Side-chain replacements in an antibody Fv against a CRM domain protein

The target is a CRM domain-containing protein from Sulfolobaceae: MYSQEIKDLIKKTRAERADIRIGKYGVTEGMINEIKRRLNEHKVVKVKIGIKEIDDRKEFAKRVAEMVGAKLIEVRGYTFILAKIDSDR

The starting Fv, numbered sequentially along each chain, is: VH: EVQLVESGGGLVQPGRSLRLSCTASGFAFSKYSMSWVRQAPGKGLEWVAEIRYNLLSYHTEYAESVKGRFTISRDDSKSIVYLQMNSLRTEDTALYYCTRIDVPFDPPLGRDVHYMGVWGKGTTVTVSS VL: DIQMTQSPSSVSASVGDRVTITCRASQSVDNELNWYQQKPGKAPKLLIYAASNLQSGVPSRFSGSGSGTDFTLTISSLQPEDFASYFCQQDYSYVDTFGGGTKVEME

In silico complex, binder last:
Amino acid sequence: MYSQEIKDLIKKTRAERADIRIGKYGVTEGMINEIKRRLNEHKVVKVKIGIKEIDDRKEFAKRVAEMVGAKLIEVRGYTFILAKIDSDR
Amino acid sequence: EVQLVESGGGLVQPGRSLRLSCTASGFAFSKYSMSWVRQAPGKGLEWVAEIRYNLLSYHTEYAESVKGRFTISRDDSKSIVYLQMNSLRTEDTALYYCTRIDVPFDPPLGRDVHYMGVWGKGTTVTVSS
Amino acid sequence: DIQMTQSPSSVSASVGDRVTITCRASQSVDNELNWYQQKPGKAPKLLIYAASNLQSGVPSRFSGSGSGTDFTLTISSLQPEDFASYFCQQDYSYVDTFGGGTKVEME
Repeated sequence: MYSQEIKDLIKKTRAERADIRIGKYGVTEGMINEIKRRLNEHKVVKVKIGIKEIDDRKEFAKRVAEMVGAKLIEVRGYTFILAKIDSDR
Repeated sequence: EVQLVESGGGLVQPGRSLRLSCTASGFAFSKYSMSWVRQAPGKGLEWVAEIRYNLLSYHTEYAESVKGRFTISRDDSKSIVYLQMNSLRTEDTALYYCTRIDVPFDPPLGRDVHYMGVWGKGTTVTVSS
Repeated sequence: DIQMTQSPSSVSASVGDRVTITCRASQSVDNELNWYQQKPGKAPKLLIYAASNLQSGVPSRFSGSGSGTDFTLTISSLQPEDFASYFCQQDYSYVDTFGGGTKVEME
């Protein structure tokens, strides 16, 4: 599915601080648009969940991935990684 | 134009109930969290309650001073926020404002920012015997 | 709940004066602190969001600073229209709280 370039970006991104933080008001239209913009520019985005009372972080991350049209790569604690869907392959 | 218009205030006795309404117009109401803030005569502002919107499962929060007595709710089809106030006390006497919570994204910060960006004129609730 | 201690409760000042208002939070709110202005008989109006960012249309004589627990609103040169009450508000926690307010009065 993913090129070696994307796999390498995911590995690097896993070790870095999150690019975007989702606060207590969740995912607004502005947030969706910015995540999409960053995915187009950088292919991989790490997002921090700043919502402390989320019961199902995996389901939340899945919903965000669906809203932005991206692949959910992983969920680790209160962070998750999204990757642009690679149409070249 | 963006407007919030509160109604339903009045004079009531302690222990009674009252329901406030806030009618919103000029914006996509269903995409905004809403709150109530009150101000006792000559006093400061006190946040009372907040209700999120559909994407956030209409989650609600309350100030400790009203928890268990007040209920915030909304009707997105009518663009109305309600505050049901039960077991009213003299300490609940205040001007009650309806507010819209604005949540623009701030690209330099990499996150949203949030504040009460729109306020109504308020409706007065007086609780006395 | 996060308590916000705002000081002073009032200040008498003249046009042209520098006015400084402080807020202290009982625990860290990062930079999630807003400042509102309220003129008599009117609803509050947002001045500053996220500790230091001016809302559109707010004059540059207003500035905010701080993070964590200690925050400051400064009016560099007070104008006649700035006589009003000022409130800080943390929205870091799910339960919002306001400071007690500061009334800026003409000396």

All structures and outcomes here are computed predictions, with no experiment to check them.

The first design makes heavy E50I+L55F. Heavy E50 lies against target Y25 and hydrogen-bonds to it, while heavy L55 rests on target V27 and M67. So edited, the Fv is predicted to bind about as strongly as before. The isoleucine keeps the ring contact without the hydrogen bond, and the phenylalanine reaches further, to target F60 and R63. Extra packing may offset the lost bond. The starting Fv remains the parent.

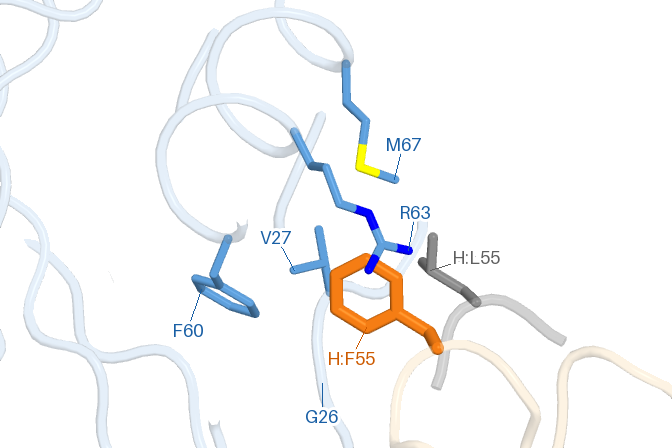
Heavy L55F near target V27, F60, R63 and M67, with the old side chain gray, the new one orange and target residues blue. These views use one predicted model apiece and draw its polar contacts as dashes; some don't hold up in repeat predictions, and the text doesn't count them.

Next comes light E32Y+Y94Q, where E32 forms a salt bridge with target R21 and Y94 leans on target K24. The computed verdict is stabilizing for binding, and this becomes the parent. The new tyrosine hydrogen-bonds to R21, and the glutamine only grazes target K24 and E53. Heavy R111 also stops crowding R21 with its own positive charge, which may help, though neither replacement can be credited alone.

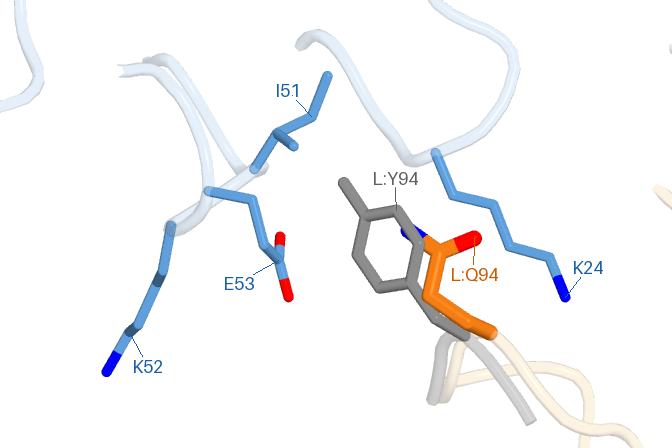
Light Y94Q beside target K24, I51, K52 and E53.

Heavy F105H + light Y32E changes a CDR-H3 ring seated among target I20, G30, M31 and E34, along with the tyrosine bonded to target R21. This presumably makes the Fv a far inferior binder to the parent, and the complex cannot be modelled reliably. The starting Fv docks with light E32, so suspicion falls on the histidine, probably too polar for this largely nonpolar patch.

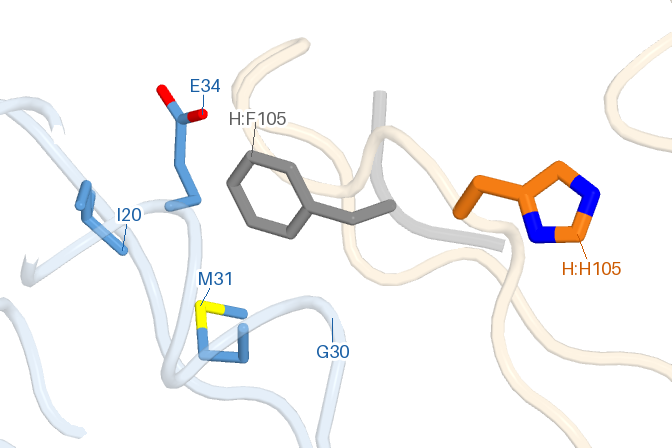
Heavy F105H with target I20, G30, M31 and E34.

Heavy F105T+R111Q replaces the same ring, plus an arginine that just brushes target R21. Predicted binding is far worse than the parent's, with no dependable placement. Threonine would cover much less of the patch than phenylalanine, although the glutamine may share the blame.

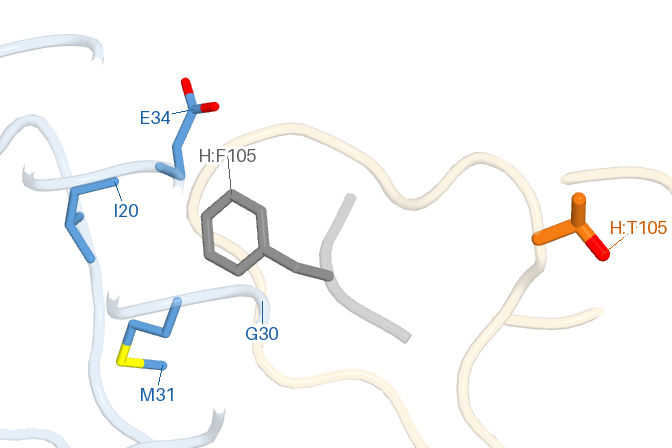
Heavy F105T laid onto the parent's pose, with target I20, G30, M31 and E34.

In heavy L55E+G110V, the leucine has slight contact with target V27, and the glycine makes a backbone-to-backbone hydrogen bond with target R21. With these replacements the Fv is expected to bind far less strongly, and its position becomes uncertain. Valine could obstruct the close approach of the two backbones, while glutamate brings a charge to a nonpolar neighbor.

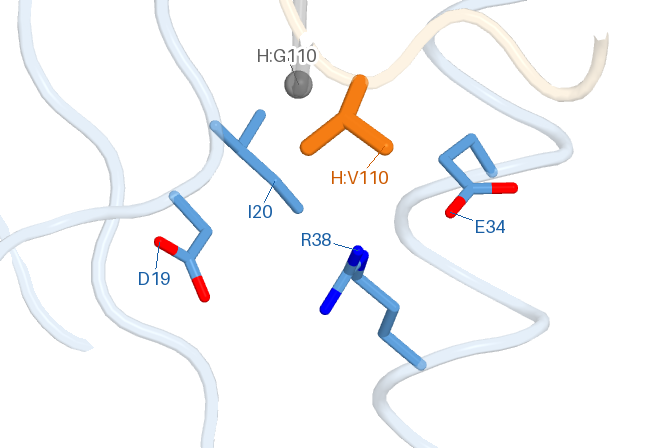
Heavy G110V near target D19, I20, E34 and R38.

Heavy K31H+F105L takes a lysine at the fringe of target E29 and, again, the ring over target I20 and M31. The modelled verdict is strongly destabilizing, leaving no trustworthy contacts to inspect. Given the lysine's marginal role, I suspect that hydrophobicity alone is insufficient at heavy 105 and that the broad, flat ring matters.

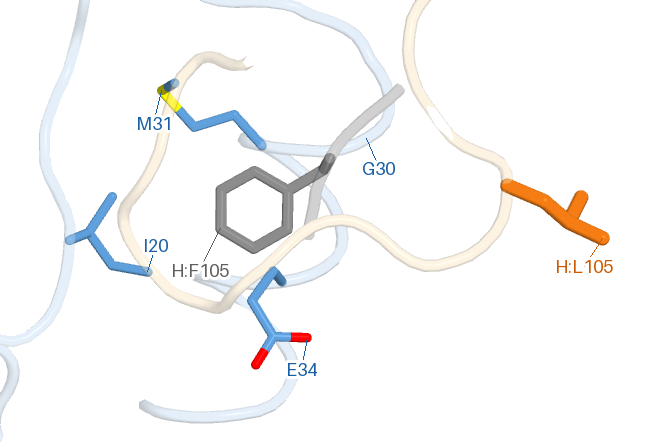
Heavy F105L superposed on the parent's pose, beside target I20, G30, M31 and E34.

Heavy L56W+G110W puts tryptophans in place of a leucine resting on target Y25 and the glycine bonded to target R21. The prediction puts it far below the parent, with no settled pose. A tryptophan probably cannot fit where glycine lets the backbones meet, though bulk beside Y25 could also hurt.

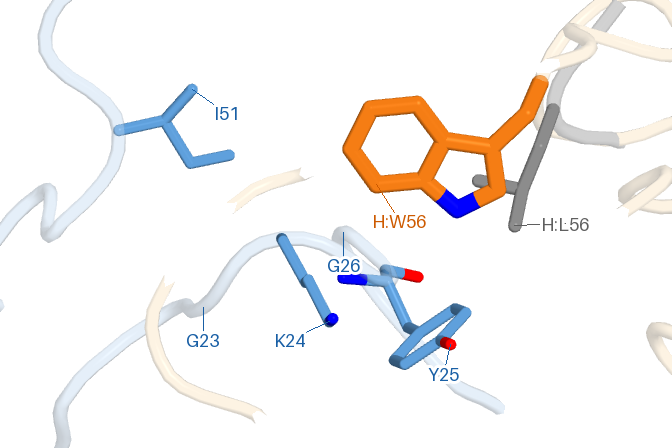
Heavy L56W laid onto the parent's pose, near target K24, Y25, G26 and I51.

Heavy S33R+F105P replaces a serine lying against target Y25 and the ring covering target I20 and M31. Computed binding is much poorer than the parent's, and no convincing docking emerges. Proline removes the aromatic surface and constrains the loop, and arginine may be too long for the space beside Y25. Either could be enough.

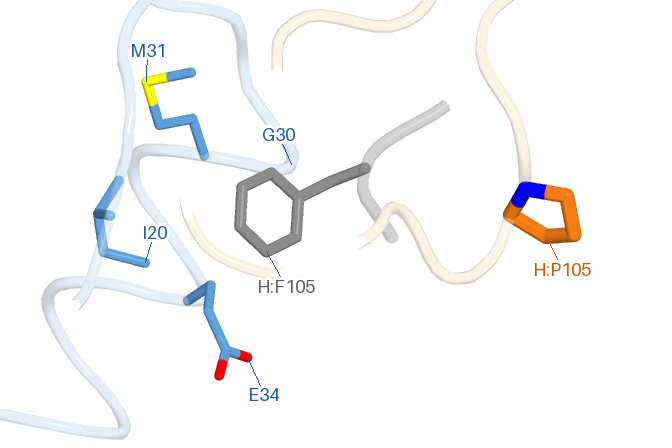
Heavy F105P laid onto the parent's pose, among target I20, G30, M31 and E34.

In heavy V103I + light D30E, the valine contacts target Y25 and T28, while the aspartate has no regular partner on the target. Edited this way, the Fv is expected to bind more strongly, and both replacements are carried forward. Isoleucine keeps the same neighbors, light E30 forms a salt bridge with target R21, and light Q94 settles against target K24. One extra methylene plausibly brings the carboxylate within reach, though fuller packing by the isoleucine may also count.

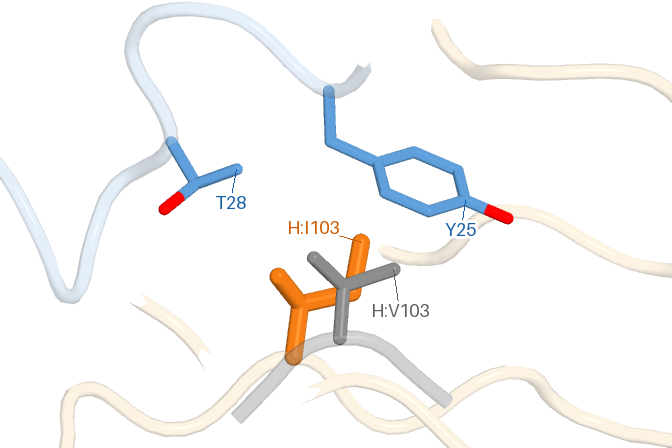
Heavy V103I beside target Y25 and T28.

Heavy L55F+G110A alters a leucine now skimming target V27, T28 and M67, and the glycine bonded to the backbone of target R21. The predicted verdict is strongly destabilizing for binding. The phenylalanine lies on target T28 and E29, and the alanine meets target I20 but loses the backbone bond. The bond from the heavy P107 backbone to target R38 goes too. Since L55F is tolerated in the first design, the likelier cause is that even a methyl group at heavy 110 displaces the loop.

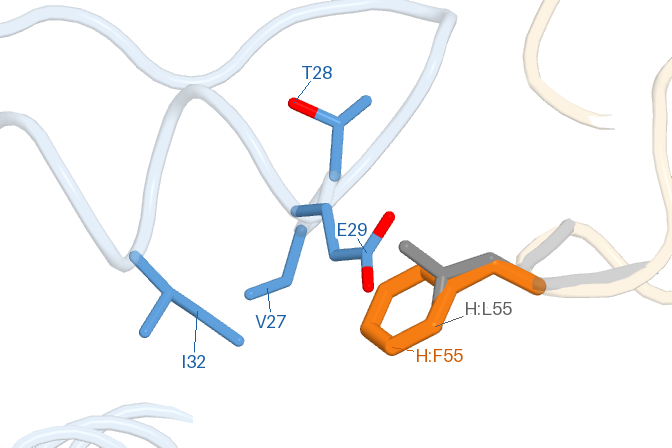
Heavy L55F with the parent laid onto the new pose, near target V27, T28, E29 and I32.

Heavy K31H+I101Y replaces a lysine that in this parent forms a salt bridge with target E29, and an isoleucine set against target Y25. The pair presumably makes the Fv a far inferior binder. The histidine finds no lasting partner, while the tyrosine still meets Y25. Light Y32 and Q94 gain hydrogen bonds to target R21 and E53, but light E30 loses its salt bridge. The larger ring may shift the Fv, and the new bonds apparently do not repay the lost charge pairs.

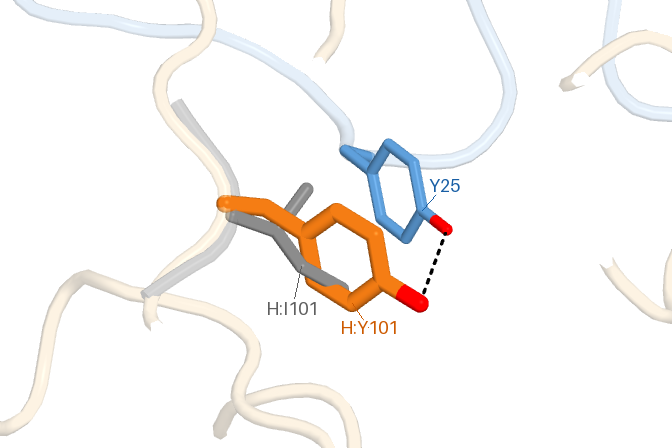
Heavy I101Y beside target Y25, with the parent laid onto the new pose.

In heavy R111Y+V113I, the arginine grazes target R21 and the valine makes no consistent contact. Modelled binding is far worse than the parent's, and the Fv has no reliable placement. Such sparse contacts do not explain the drop; perhaps these residues help shape CDR-H3.

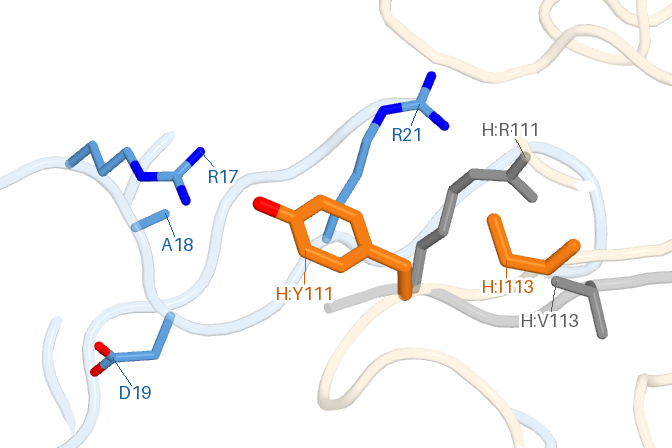
Heavy R111Y+V113I near target R17, A18, D19 and R21.

Heavy S33M + light Y92Q changes a serine at the edge of target Y25 and a tyrosine with no regular target contact. With these replacements the Fv is predicted to bind about as strongly, so the parent stays. Methionine lies against Y25, glutamine brushes target K24, and light Y32 bonds to target R21. Meanwhile the heavy K31 salt bridge and the packing of light Q94 on K24 disappear, so gains and losses may cancel.

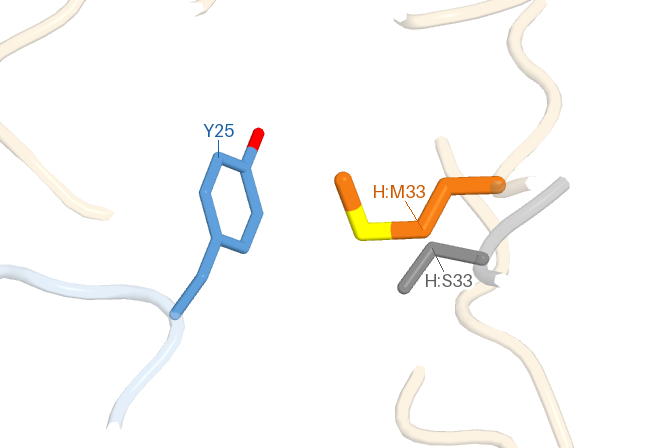
Heavy S33M beside target Y25.

In heavy I101V + light S93T, the isoleucine rests on target Y25 and the serine hydrogen-bonds to target K24 through its backbone. The computed verdict is stabilizing for binding, making this the new parent. Valine only skims Y25, and threonine keeps the backbone bond, while the heavy K31 salt bridge and the light Q94 packing are lost. The contacts do not account for the gain. A smaller side chain might let Y25 sit more comfortably, or threonine might steady CDR-L3.

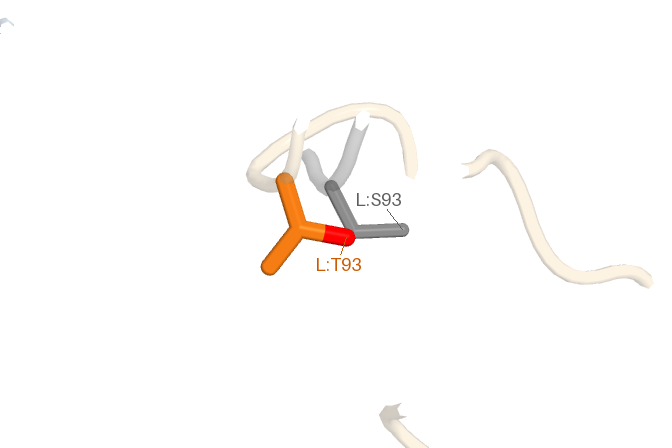
Light S93T, with no target residue close enough to be drawn.

Heavy L56F+V101I swaps a leucine lying on target Y25 and restores isoleucine where valine skims the same ring. This presumably leaves the Fv an inferior binder to the parent. Phenylalanine still contacts Y25, isoleucine only grazes it, and heavy L55 comes away from target T28. The new ring may nudge CDR-H2, or the reversion may undo a benefit of valine; the two cannot be separated.

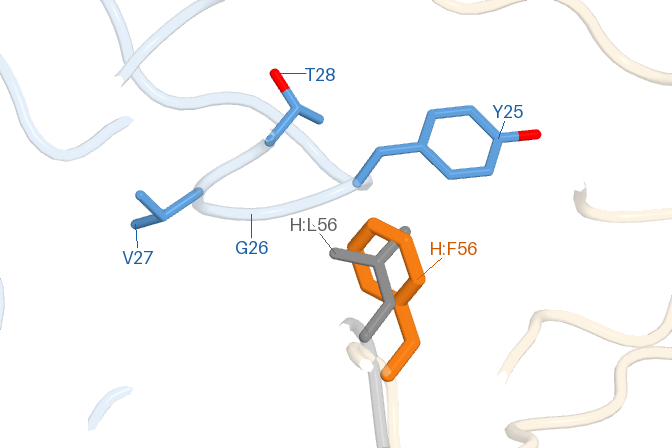
Heavy L56F near target Y25, G26, V27 and T28.

Heavy V101I+R111Y makes the same reversion beside target Y25 and replaces the arginine brushing target R21. Predicted binding is far worse than the parent's, with no dependable pose. Earlier parents dock with heavy I101, and both designs carrying R111Y lose their placement, so the tyrosine is the likelier cause.

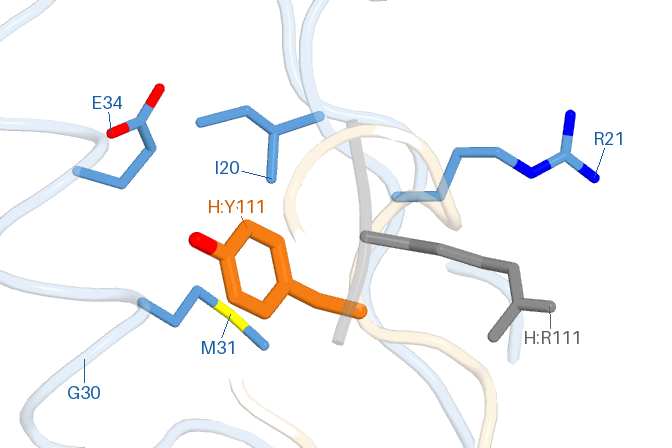
Heavy R111Y with target I20, R21, G30, M31 and E34.

The best design carries heavy I101V+V103I and light D30E+E32Y+S93T+Y94Q. It is predicted to bind far better than the starting Fv, with moderate confidence in its modelled interface. Its sequence is: VH: EVQLVESGGGLVQPGRSLRLSCTASGFAFSKYSMSWVRQAPGKGLEWVAEIRYNLLSYHTEYAESVKGRFTISRDDSKSIVYLQMNSLRTEDTALYYCTRVDIPFDPPLGRDVHYMGVWGKGTTVTVSS VL: DIQMTQSPSSVSASVGDRVTITCRASQSVENYLNWYQQKPGKAPKLLIYAASNLQSGVPSRFSGSGSGTDFTLTISSLQPEDFASYFCQQDYTQVDTFGGGTKVEME

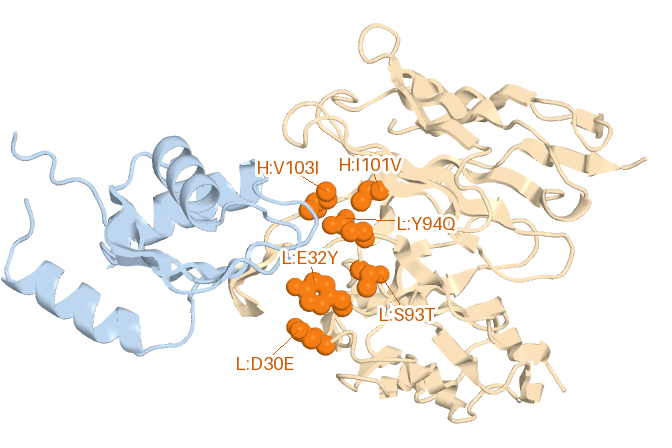
The whole final complex, with the target pale blue, the Fv pale orange and side chains that differ from the start as orange spheres.

The predictions favor an Fv that surrounds target Y25, here with heavy E50, R52, L56, I103 and H114. Modest aliphatic side chains suit heavy 56, 101 and 103, and every design with an aromatic at 56 or 101 fares worse. They also favor acidic partners for the target's basic residues: light E30 for R21 and light D96 for K24, the latter supported by backbone bonds from light 91 and 93.

In CDR-H3, the favored arrangement is phenylalanine at heavy 105 over target I20, M31 and E34, glycine at heavy 110 against the backbone of target R21, and the heavy P107 backbone bonded to target R38. Every design that replaces heavy F105, G110 or R111 is predicted to bind far worse, albeit always alongside a second replacement, so these are best left alone. Heavy 33, 50 and 55 tolerate some nonpolar replacements without evident gain. The predicted improvements come from changes in the light-chain loops together with adjustments of a single carbon beside Y25.